# Designing a minibinder for a molybdopterin synthase subunit

The target is a bacterial molybdopterin synthase sulfur carrier subunit.

Target sequence: MRVHVIAFARARELLGAGELNLEIAESSTLTTLRERLQREAPRLGQLGTSLRLARNGTLAADSEPLRDGDEVALLPPVSGG

Starting minibinder: GPSYEELFRKVRELAEKYKDLPPEEKLRKMAEDFMREYGEDFSEEEAYDLIYMIARFFKDPVARLFRR

Here is the predicted structure of the unmutated complex.
């Protein structure tokens, strides 16, 4: 299945791109996507658990399943939070 | 500092508040209000990035004003 990844601010810098499309295995979750992104852009590891993910406009737990055509935002830590 | 849950809620609130304005004026008003409330937490560039990201998810017309 295909997932569209969009990165903002610090996450964009560490990913090396503002967006990309990934083909991932069916039945993947946000955990699977996070692992895949870390393999492709190891610098994202600098954020660790501070990197938050949103799926289709909603903040999501890493256990959340992905569907074909999903849009996932990589959200760096926010100031003061 | 504000959570992402709060920021999502705020941007949706601002988009509704200015829903009757043309997209360029709407974006300006949203950014002004956002910076008034969160200017100590975010730079103007960060604020526009957040507004774009969130508006894109709920398909608000202001998202079309940003370069891709």
């Amino acid at each position: 299945m295909r997932v569209h990844v969009i990165a903002f601010a610090r996450a964009r810098e560490l990913l090396g791109a503002g967006e990309l499309n990934l083909e991932i295995a069916e039945s993947s979750t946000l955990t699977t996507l996070r692992e895949r992104l870390q393999r492709e852009a190891p610098r994202l590891g600098q954020l660790g658990t501070s990197l938050r993910l949103a799926r289709n406009g909603t903040l999501a737990a890493d256990s959340e399943p992905l569907r074909d055509g999903d849009e996932v935002a990589l959200l760096p830590p926010v100031s003061g939070g | 500092g504000p959570s992402y849950e709060e920021l999502f809620r705020k941007v949706r609130e601002l988009a509704e508040k200015y829903k009757d304005l043309p997209p360029e004026e709407k974006l300006r008003k949203m950014a002004e209000d956002f910076m008034r409330e969160y200017g100590e937490d975010f730079s103007e560039e960060e604020a526009y990035d957040l507004i774009y990201m969130i508006a894109r998810f709920f398909k608000d017309p202001v998202a079309r004003l940003f370069r891709r």

All structures and binding effects described here are computed, not measured.

## Step 1: G1T, Y4M, F8N, F57L

These changes affect the binder's N-terminus, helix 1 and helix 3. The starting design, our first reference, cannot be placed reliably on the target, so the old residues have no assignable contacts.

Predicted binding is reduced. The variant's position is also uncertain, leaving no contacts to explain the result, and the reference stays.

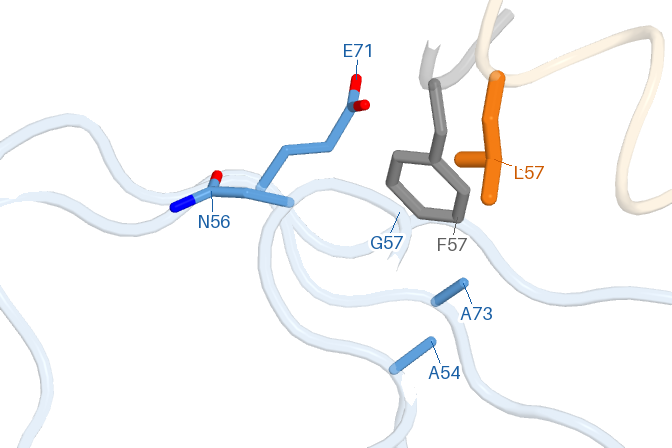
Binder change F57L with target Ala54, Asn56, Gly57, Glu71 and Ala73, showing the old side chain in gray, the new one in orange and target residues in blue. Here and below, any dashes link polar atoms that lie close in one sampled model; only those that persist from model to model count as bonds in the text.

## Step 2: M53D, I54L

Binder Met53 and Ile54 are neighbors in helix 3, again without assignable contacts.

Predicted binding is greatly improved, and a defined complex appears. Binder Asp53 forms a salt bridge with target Arg12 and a hydrogen bond to the backbone of target Ala9. Both new residues rest against target Phe8. A charge pair beside a hydrophobic contact probably helps fix the orientation, though the two contributions cannot be separated. This becomes the reference.

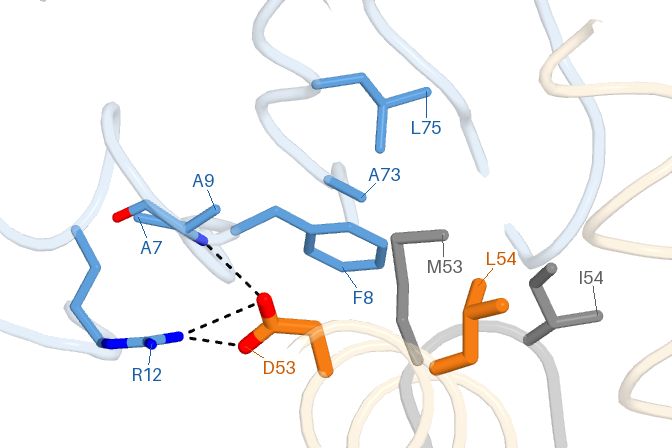
Binder changes M53D and I54L with target Phe8, Ala9 and Arg12.

## Step 3: A31V, D41F, L50F, D60I

Binder Asp41, in helix 2, only grazes target Ser79 and Gly80. Binder Ala31 (helix 2), Leu50 (helix 3) and Asp60 (a loop) make no lasting target contact.

Predicted affinity is higher, and all four changes carry forward. Binder Phe41 lies against target Gly80 and binder Phe50 against target Phe8, while Val31 and Ile60 stay off the interface. The new rings plausibly bury more surface, but other contacts shift too. Binder Tyr4, Phe8 and Phe58 gain target Arg52, Leu59 and Gly57, respectively, while binder Leu7, Phe8 and Phe42 lose target Val78, Gly57 and Ser79.

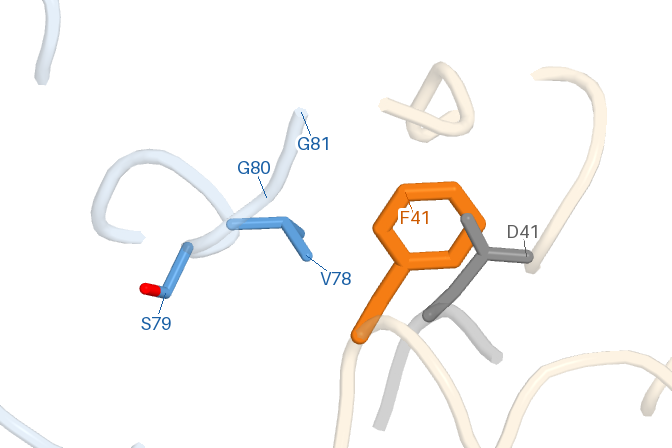
Binder change D41F with target Val78, Ser79, Gly80 and Gly81.

## Step 4: F41Y, L54F

Binder Phe41 covers target Gly80, and binder Leu54 touches target Phe8.

The calculation strongly disfavors the pair and no longer settles on a binding mode. A ring at binder position 54 may crowd target Phe8, although the added hydroxyl at 41 could also matter. The reference stays.

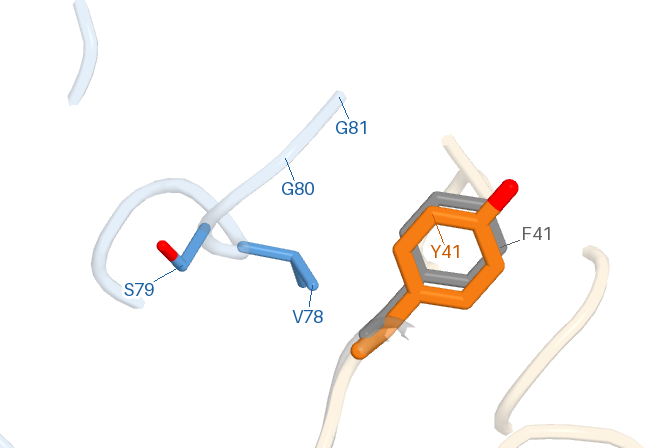
Binder change F41Y with target residues Val78 through Gly81.

## Step 5: F58M, L65G

Binder Phe58, in helix 3, leans on target Gly57. Binder Leu65 is a loop residue with no persistent target contact.

These changes are expected to enhance affinity, and both enter the reference. Binder Met58 only brushes target Gly57, and binder Gly65 makes no lasting contact. However, binder Phe8 now reaches target Thr58, and binder Phe57 reaches target Val72. A more flexible side chain at 58 may let these rings settle in, though an indirect effect of Gly65 is also possible.

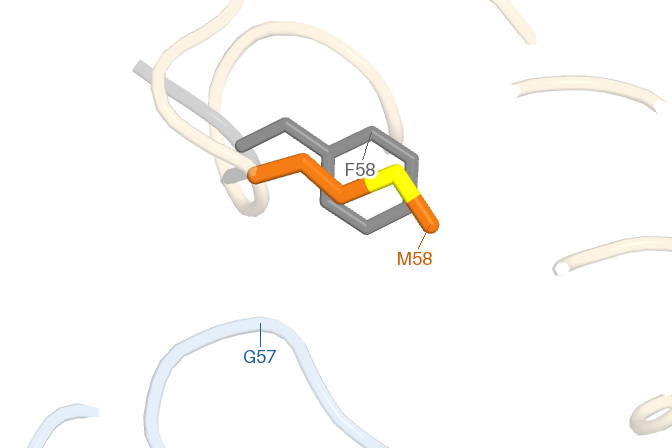
Binder change F58M with target Gly57.

## Step 6: E24R, R67F

Neither binder Glu24, in helix 2, nor Arg67, near the C-terminus, engages the target.

Predicted binding is essentially unchanged. The replacements also stay off the interface, which probably explains why altering their charge matters so little. Neither is kept.

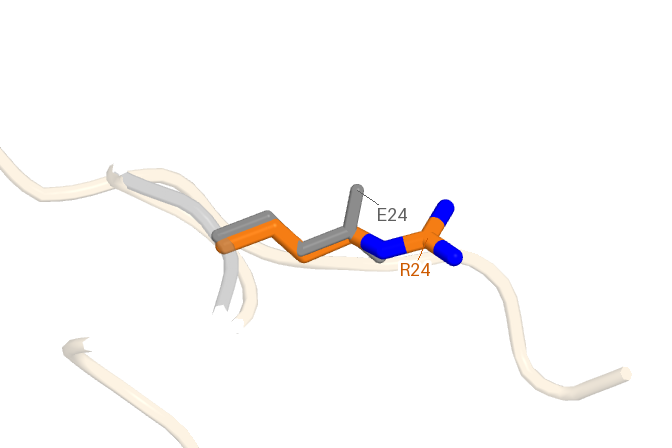
Binder change E24R, with no target residue near enough to draw.

## Step 7: E5I, L7E, F50M, D53E

In helix 1, binder Glu5 pairs with target Arg52 and touches target Leu59, while binder Leu7 skims target Val78. Binder Phe50 and Asp53 both meet target Phe8, and Asp53 pairs with target Arg12.

Predicted affinity is far lower, with no dependable placement, so the reference stays. Isoleucine cannot form a salt bridge, and glutamate at 53 keeps the charge but lengthens its reach. Both charge pairs may therefore suffer, though the other two changes could share the cost.

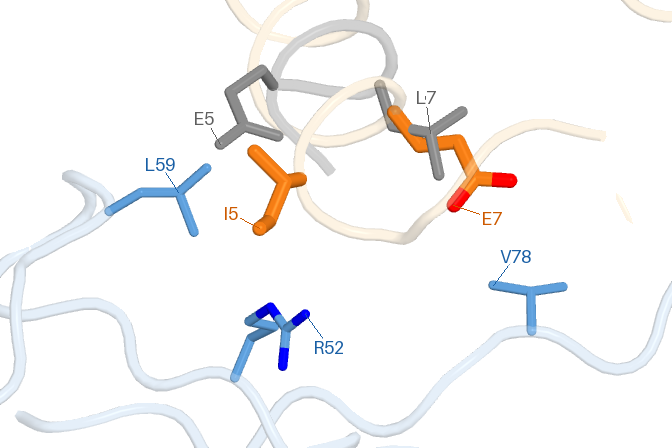
Binder changes E5I and L7E with target Arg52, Leu59 and Val78.

## Step 8: F50N, F57M

Binder Phe50 adjoins target Phe8. Binder Phe57, in helix 3, nestles among target Ile6, Ala54 through Gly57, and Glu71 through Ala73.

This combination is predicted to diminish binding sharply and is dropped. No reliable complex emerges. Asparagine is a polar partner for target Phe8, and methionine lacks the broad, flat face that seems to suit the site around binder position 57.

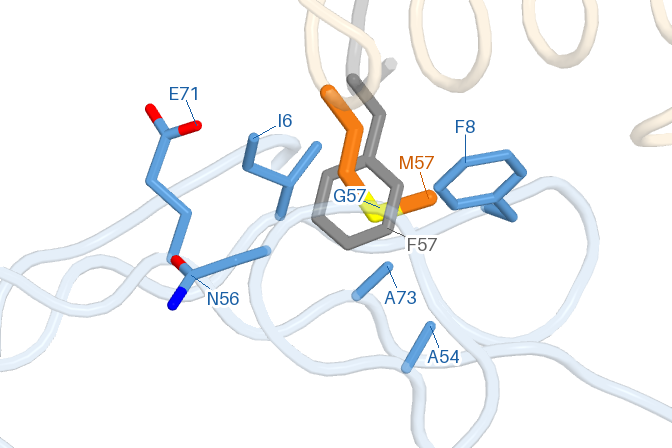
Binder change F57M with target Ile6, Phe8, Ala54, Asn56, Gly57, Glu71 and Ala73.

## Step 9: F8T, F57Q

Binder Phe8, in helix 1, contacts target Ala54, Thr58, Leu59 and Leu75. Binder Phe57 fills the adjacent site, which shares target Ala54.

Predicted binding is greatly reduced, and the binder's position becomes uncertain. Swapping both rings for smaller polar groups probably leaves hydrophobic target surface poorly covered. The reference stays.

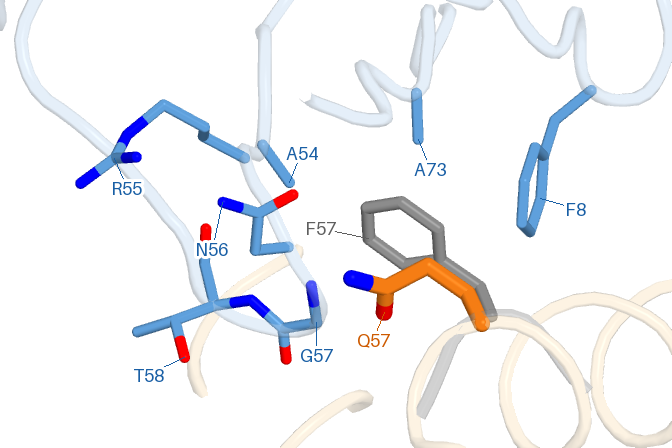
Binder change F57Q, laid onto the earlier design's pose, with target Phe8, Ala54 through Thr58, and Ala73.

## Step 10: L7E, F41R, F42V, L54R

Binder Leu7 lightly touches target Val78, which binder loop residue Phe42 meets more fully. Binder Phe41 sits against target Gly80, and binder Leu54 against target Phe8.

The set is strongly disfavored by the calculation, yields no clear binding mode and is discarded. It brings charges beside nonpolar groups, where shedding water is costly, and shrinks the side chain at 42. Any of these could contribute.

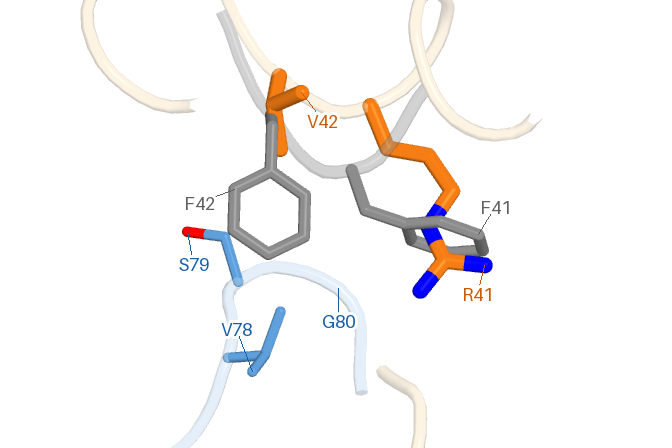
Binder changes F41R and F42V, laid onto the earlier design's pose, with target Val78, Ser79 and Gly80.

## Step 11: K19R, K26A

Binder Lys19, in a loop, and Lys26, in helix 2, have no regular partners on the target.

Predicted affinity stays about the same. Arginine and alanine find no partners either, suggesting that these positions have little to do with recognition. The reference stays.

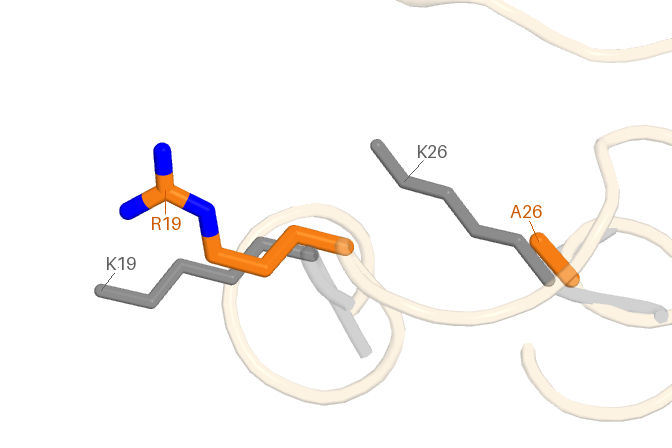
Binder changes K19R and K26A, with no target residue near enough to draw.

## Step 12: Y4V, E5Y

Binder Tyr4, in helix 1, lies among target Arg52, Leu59, Leu75, Pro76 and Val78, and hydrogen bonds to the Pro76 backbone. Binder Glu5 forms a salt bridge with target Arg52.

The pair is expected to reduce affinity greatly and is not kept. The model cannot place this variant with confidence. Valine lacks tyrosine's reach and hydroxyl, and a tyrosine one position along probably cannot stand in for it, while also giving up the negative charge.

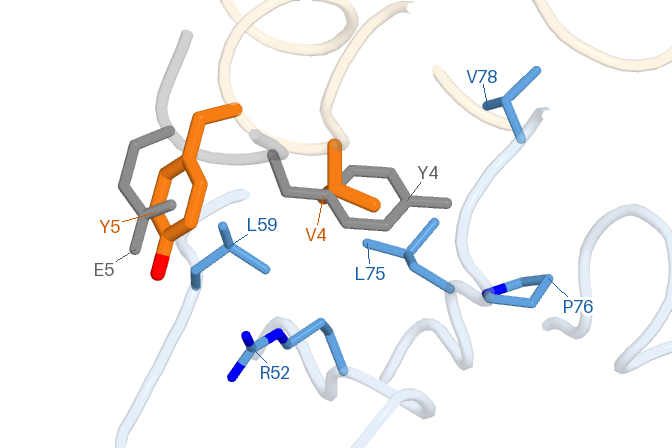
Binder changes Y4V and E5Y with target Arg52, Leu59, Leu75, Pro76 and Val78.

## Step 13: G1S, F57Y

Binder Gly1 makes a backbone-to-backbone hydrogen bond with target Gly80. Binder Phe57 occupies the site lined by target Ile6, Ala54, Val72 and their neighbors.

Predicted affinity is much lower, and the reference stays. Binder Tyr57 remains in the site and adds hydrogen bonds to the target backbone at Ala54, Asn56, Gly57, Glu71 and Ala73. Yet binder Ser1 loses the bond to target Gly80, binder Phe8 leaves target Thr58, and binder Phe50 leaves target Phe8. The new bonds may not repay the cost of burying a hydroxyl and disturbing contacts elsewhere.

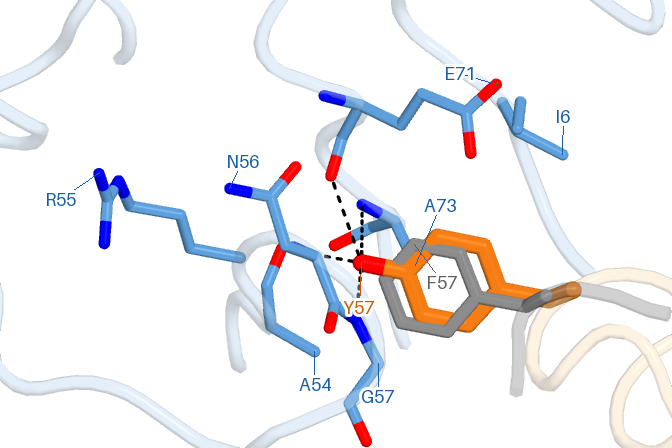
Binder change F57Y with target Ile6, Ala54 through Gly57, Glu71 and Ala73.

## Step 14: F8M, R12L, F50M, K59R

Binder Phe8 covers the patch around target Leu59 and Leu75, and binder Phe50 meets target Phe8. Binder Arg12, in helix 1, hydrogen bonds to the backbone of target Gly57, while binder loop residue Lys59 pairs with target Glu71.

Predicted binding is severely reduced, with no trustworthy complex, so the reference stays. Arginine at 59 preserves the charge, making the loss of both rings and of binder Arg12's hydrogen bond the likelier explanation.

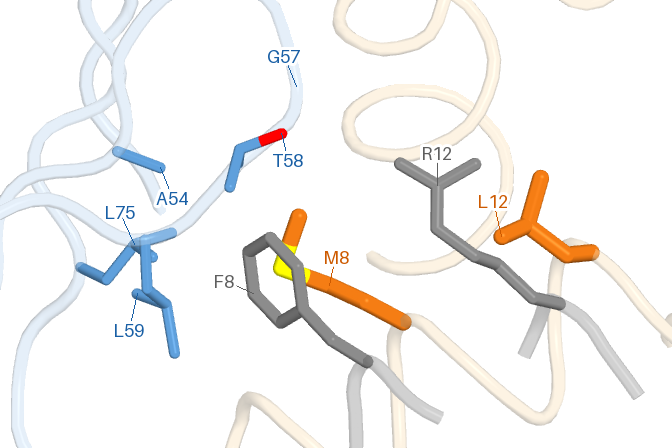
Binder changes F8M and R12L with target Ala54, Gly57, Thr58, Leu59 and Leu75.

## Step 15: F8M, F42Y

Binder Phe8 spans target Ala54, Thr58, Leu59 and Leu75, and binder Phe42 rests on target Val78.

These changes are predicted to diminish binding greatly and are set aside. Placement is again uncertain. Methionine at binder position 8 recurs from step 14, suggesting that hydrophobicity without the ring's shape is insufficient, although Tyr42 could also be responsible.

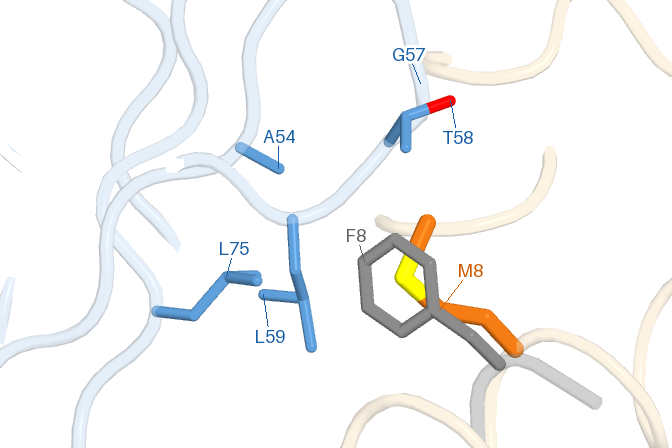
Binder change F8M with target Ala54, Gly57, Thr58, Leu59 and Leu75.

## Step 16: G1A, E5K

Binder Gly1 bonds to the backbone of target Gly80. Binder Glu5 pairs with target Arg52 and touches target Leu59.

Predicted affinity is lower. Binder Ala1 merely skims target Val78, Gly80 and Gly81, and binder Lys5 only grazes target Leu59. Losing the hydrogen bond and the salt bridge probably accounts for this, and lysine may also repel target Arg52. The reference stays.

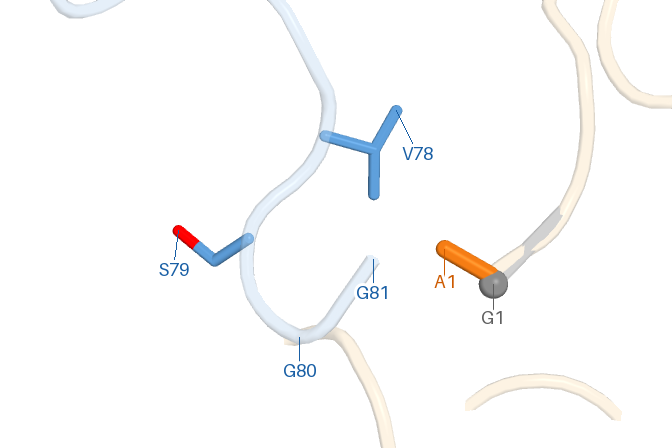
Binder change G1A with target residues Val78 through Gly81.

## Step 17: F50L, L54H

Binder Phe50 and Leu54, a helical turn apart, both contact target Phe8.

The calculation strongly disfavors this variant, and it is dropped. Binder His54 still meets target Phe8, but binder Leu50 does not, only brushing target Val78. Binder Phe8 trades target Ala54 and Thr58 for Gly57, binder Phe57 gains target Phe8, and binder Pro2 loses target Val78. A smaller, more polar cover for target Phe8 seems to unsettle the wider interface.

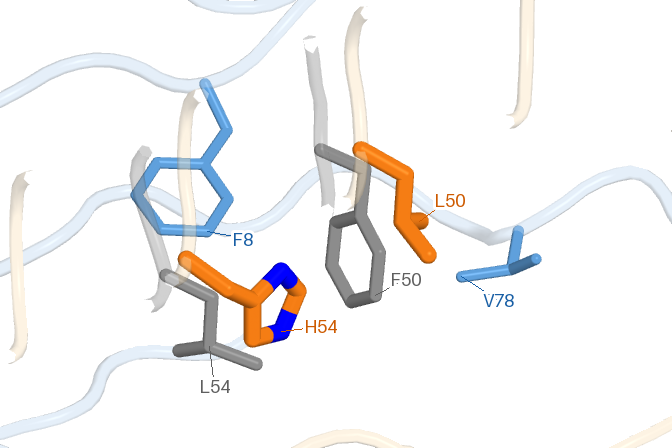
Binder changes L54H and F50L with target Phe8 and Val78.

## Step 18: L27V, E40W

Binder Leu27 and Glu40 lie in helix 2, without sustained target contact.

Predicted binding is reduced, so the reference stays. Neither replacement engages the target. Binder Leu7 and Phe41 gain target Val78, and Phe41 also gains target Ser79, while binder Pro2 loses target Val78. These shifts do not clearly explain the result.

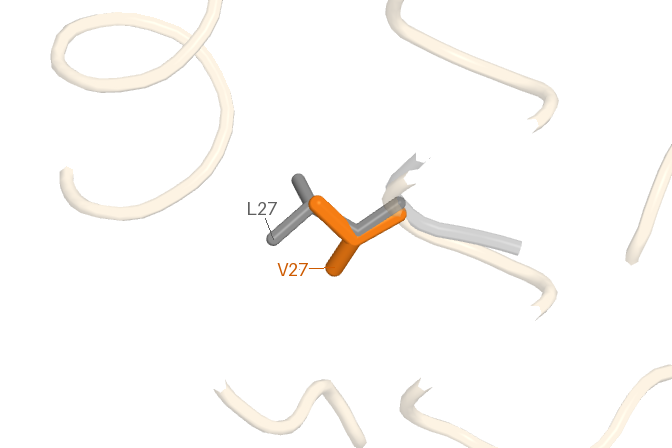
Binder change L27V, with no target residue near enough to draw.

## Step 19: E5L, F57L

Binder Glu5 supplies the salt bridge to target Arg52, and binder Phe57 fills the site around target Ala54 and Val72.

The pair is expected to reduce affinity sharply and gives no well-defined complex. Leucine cannot pair with a charge at 5 and probably fills the site at 57 less well than a ring. The reference stays.

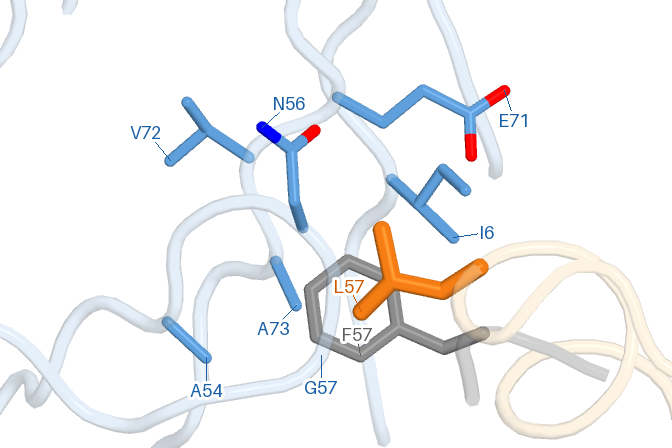
Binder change F57L with target Ile6, Ala54, Asn56, Gly57 and Glu71 through Ala73.

## The resulting design

The best design is the reference from step 5, carrying A31V, D41F, L50F, M53D, I54L, F58M, D60I and L65G. Its predicted binding is greatly improved over the start, and its interface is modelled with confidence.

Final sequence: GPSYEELFRKVRELAEKYKDLPPEEKLRKMVEDFMREYGEFFSEEEAYDFIYDLARFMKIPVARGFRR

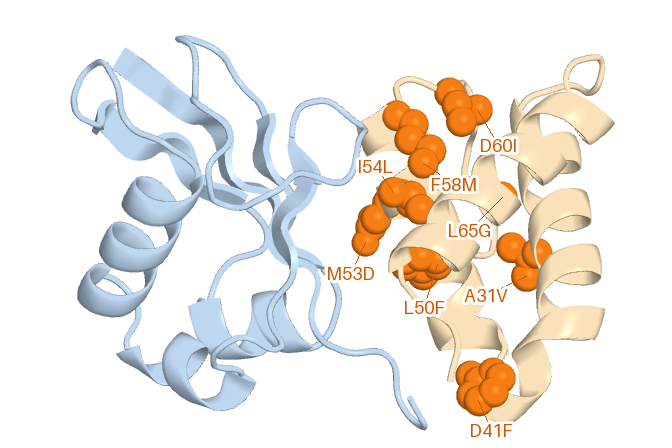
The whole final complex, with the target in pale blue, the binder in pale orange and side chains that differ from the start as orange spheres.

## What this target wants from a binder

Because changes always came in groups, preferences at single positions are inferences.

The predictions favor aromatic rings at the center of the interface. Binder Phe57 fills the site around target Ile6, Ala54 and Val72, binder Phe8 covers target Leu59 and Leu75, and binder Tyr4 combines broad contact with a hydrogen bond to the target Pro76 backbone. Target Phe8 is best served by binder Phe50 and Leu54. Along the target's C-terminal tail, the calculation favors binder Gly1 and Phe41 at Gly80, and binder Pro2 and Phe42 at Val78.

Around these, the predictions favor matched charges: binder Asp53 with target Arg12, binder Glu5 with target Arg52, and binder Lys59 with target Glu71. Binder Arg12 adds a hydrogen bond to the target Gly57 backbone.

The calculation disfavors variants that replace the central rings with smaller or more polar side chains, remove the negative charge at binder position 5, or put a ring or charge at 54. Extra hydrogen bonds, as with binder Tyr57, do not guarantee higher predicted affinity. Binder positions 19, 24, 26 and 67 appear tolerant, but step 18 shows that changes away from the target can still lower predicted binding.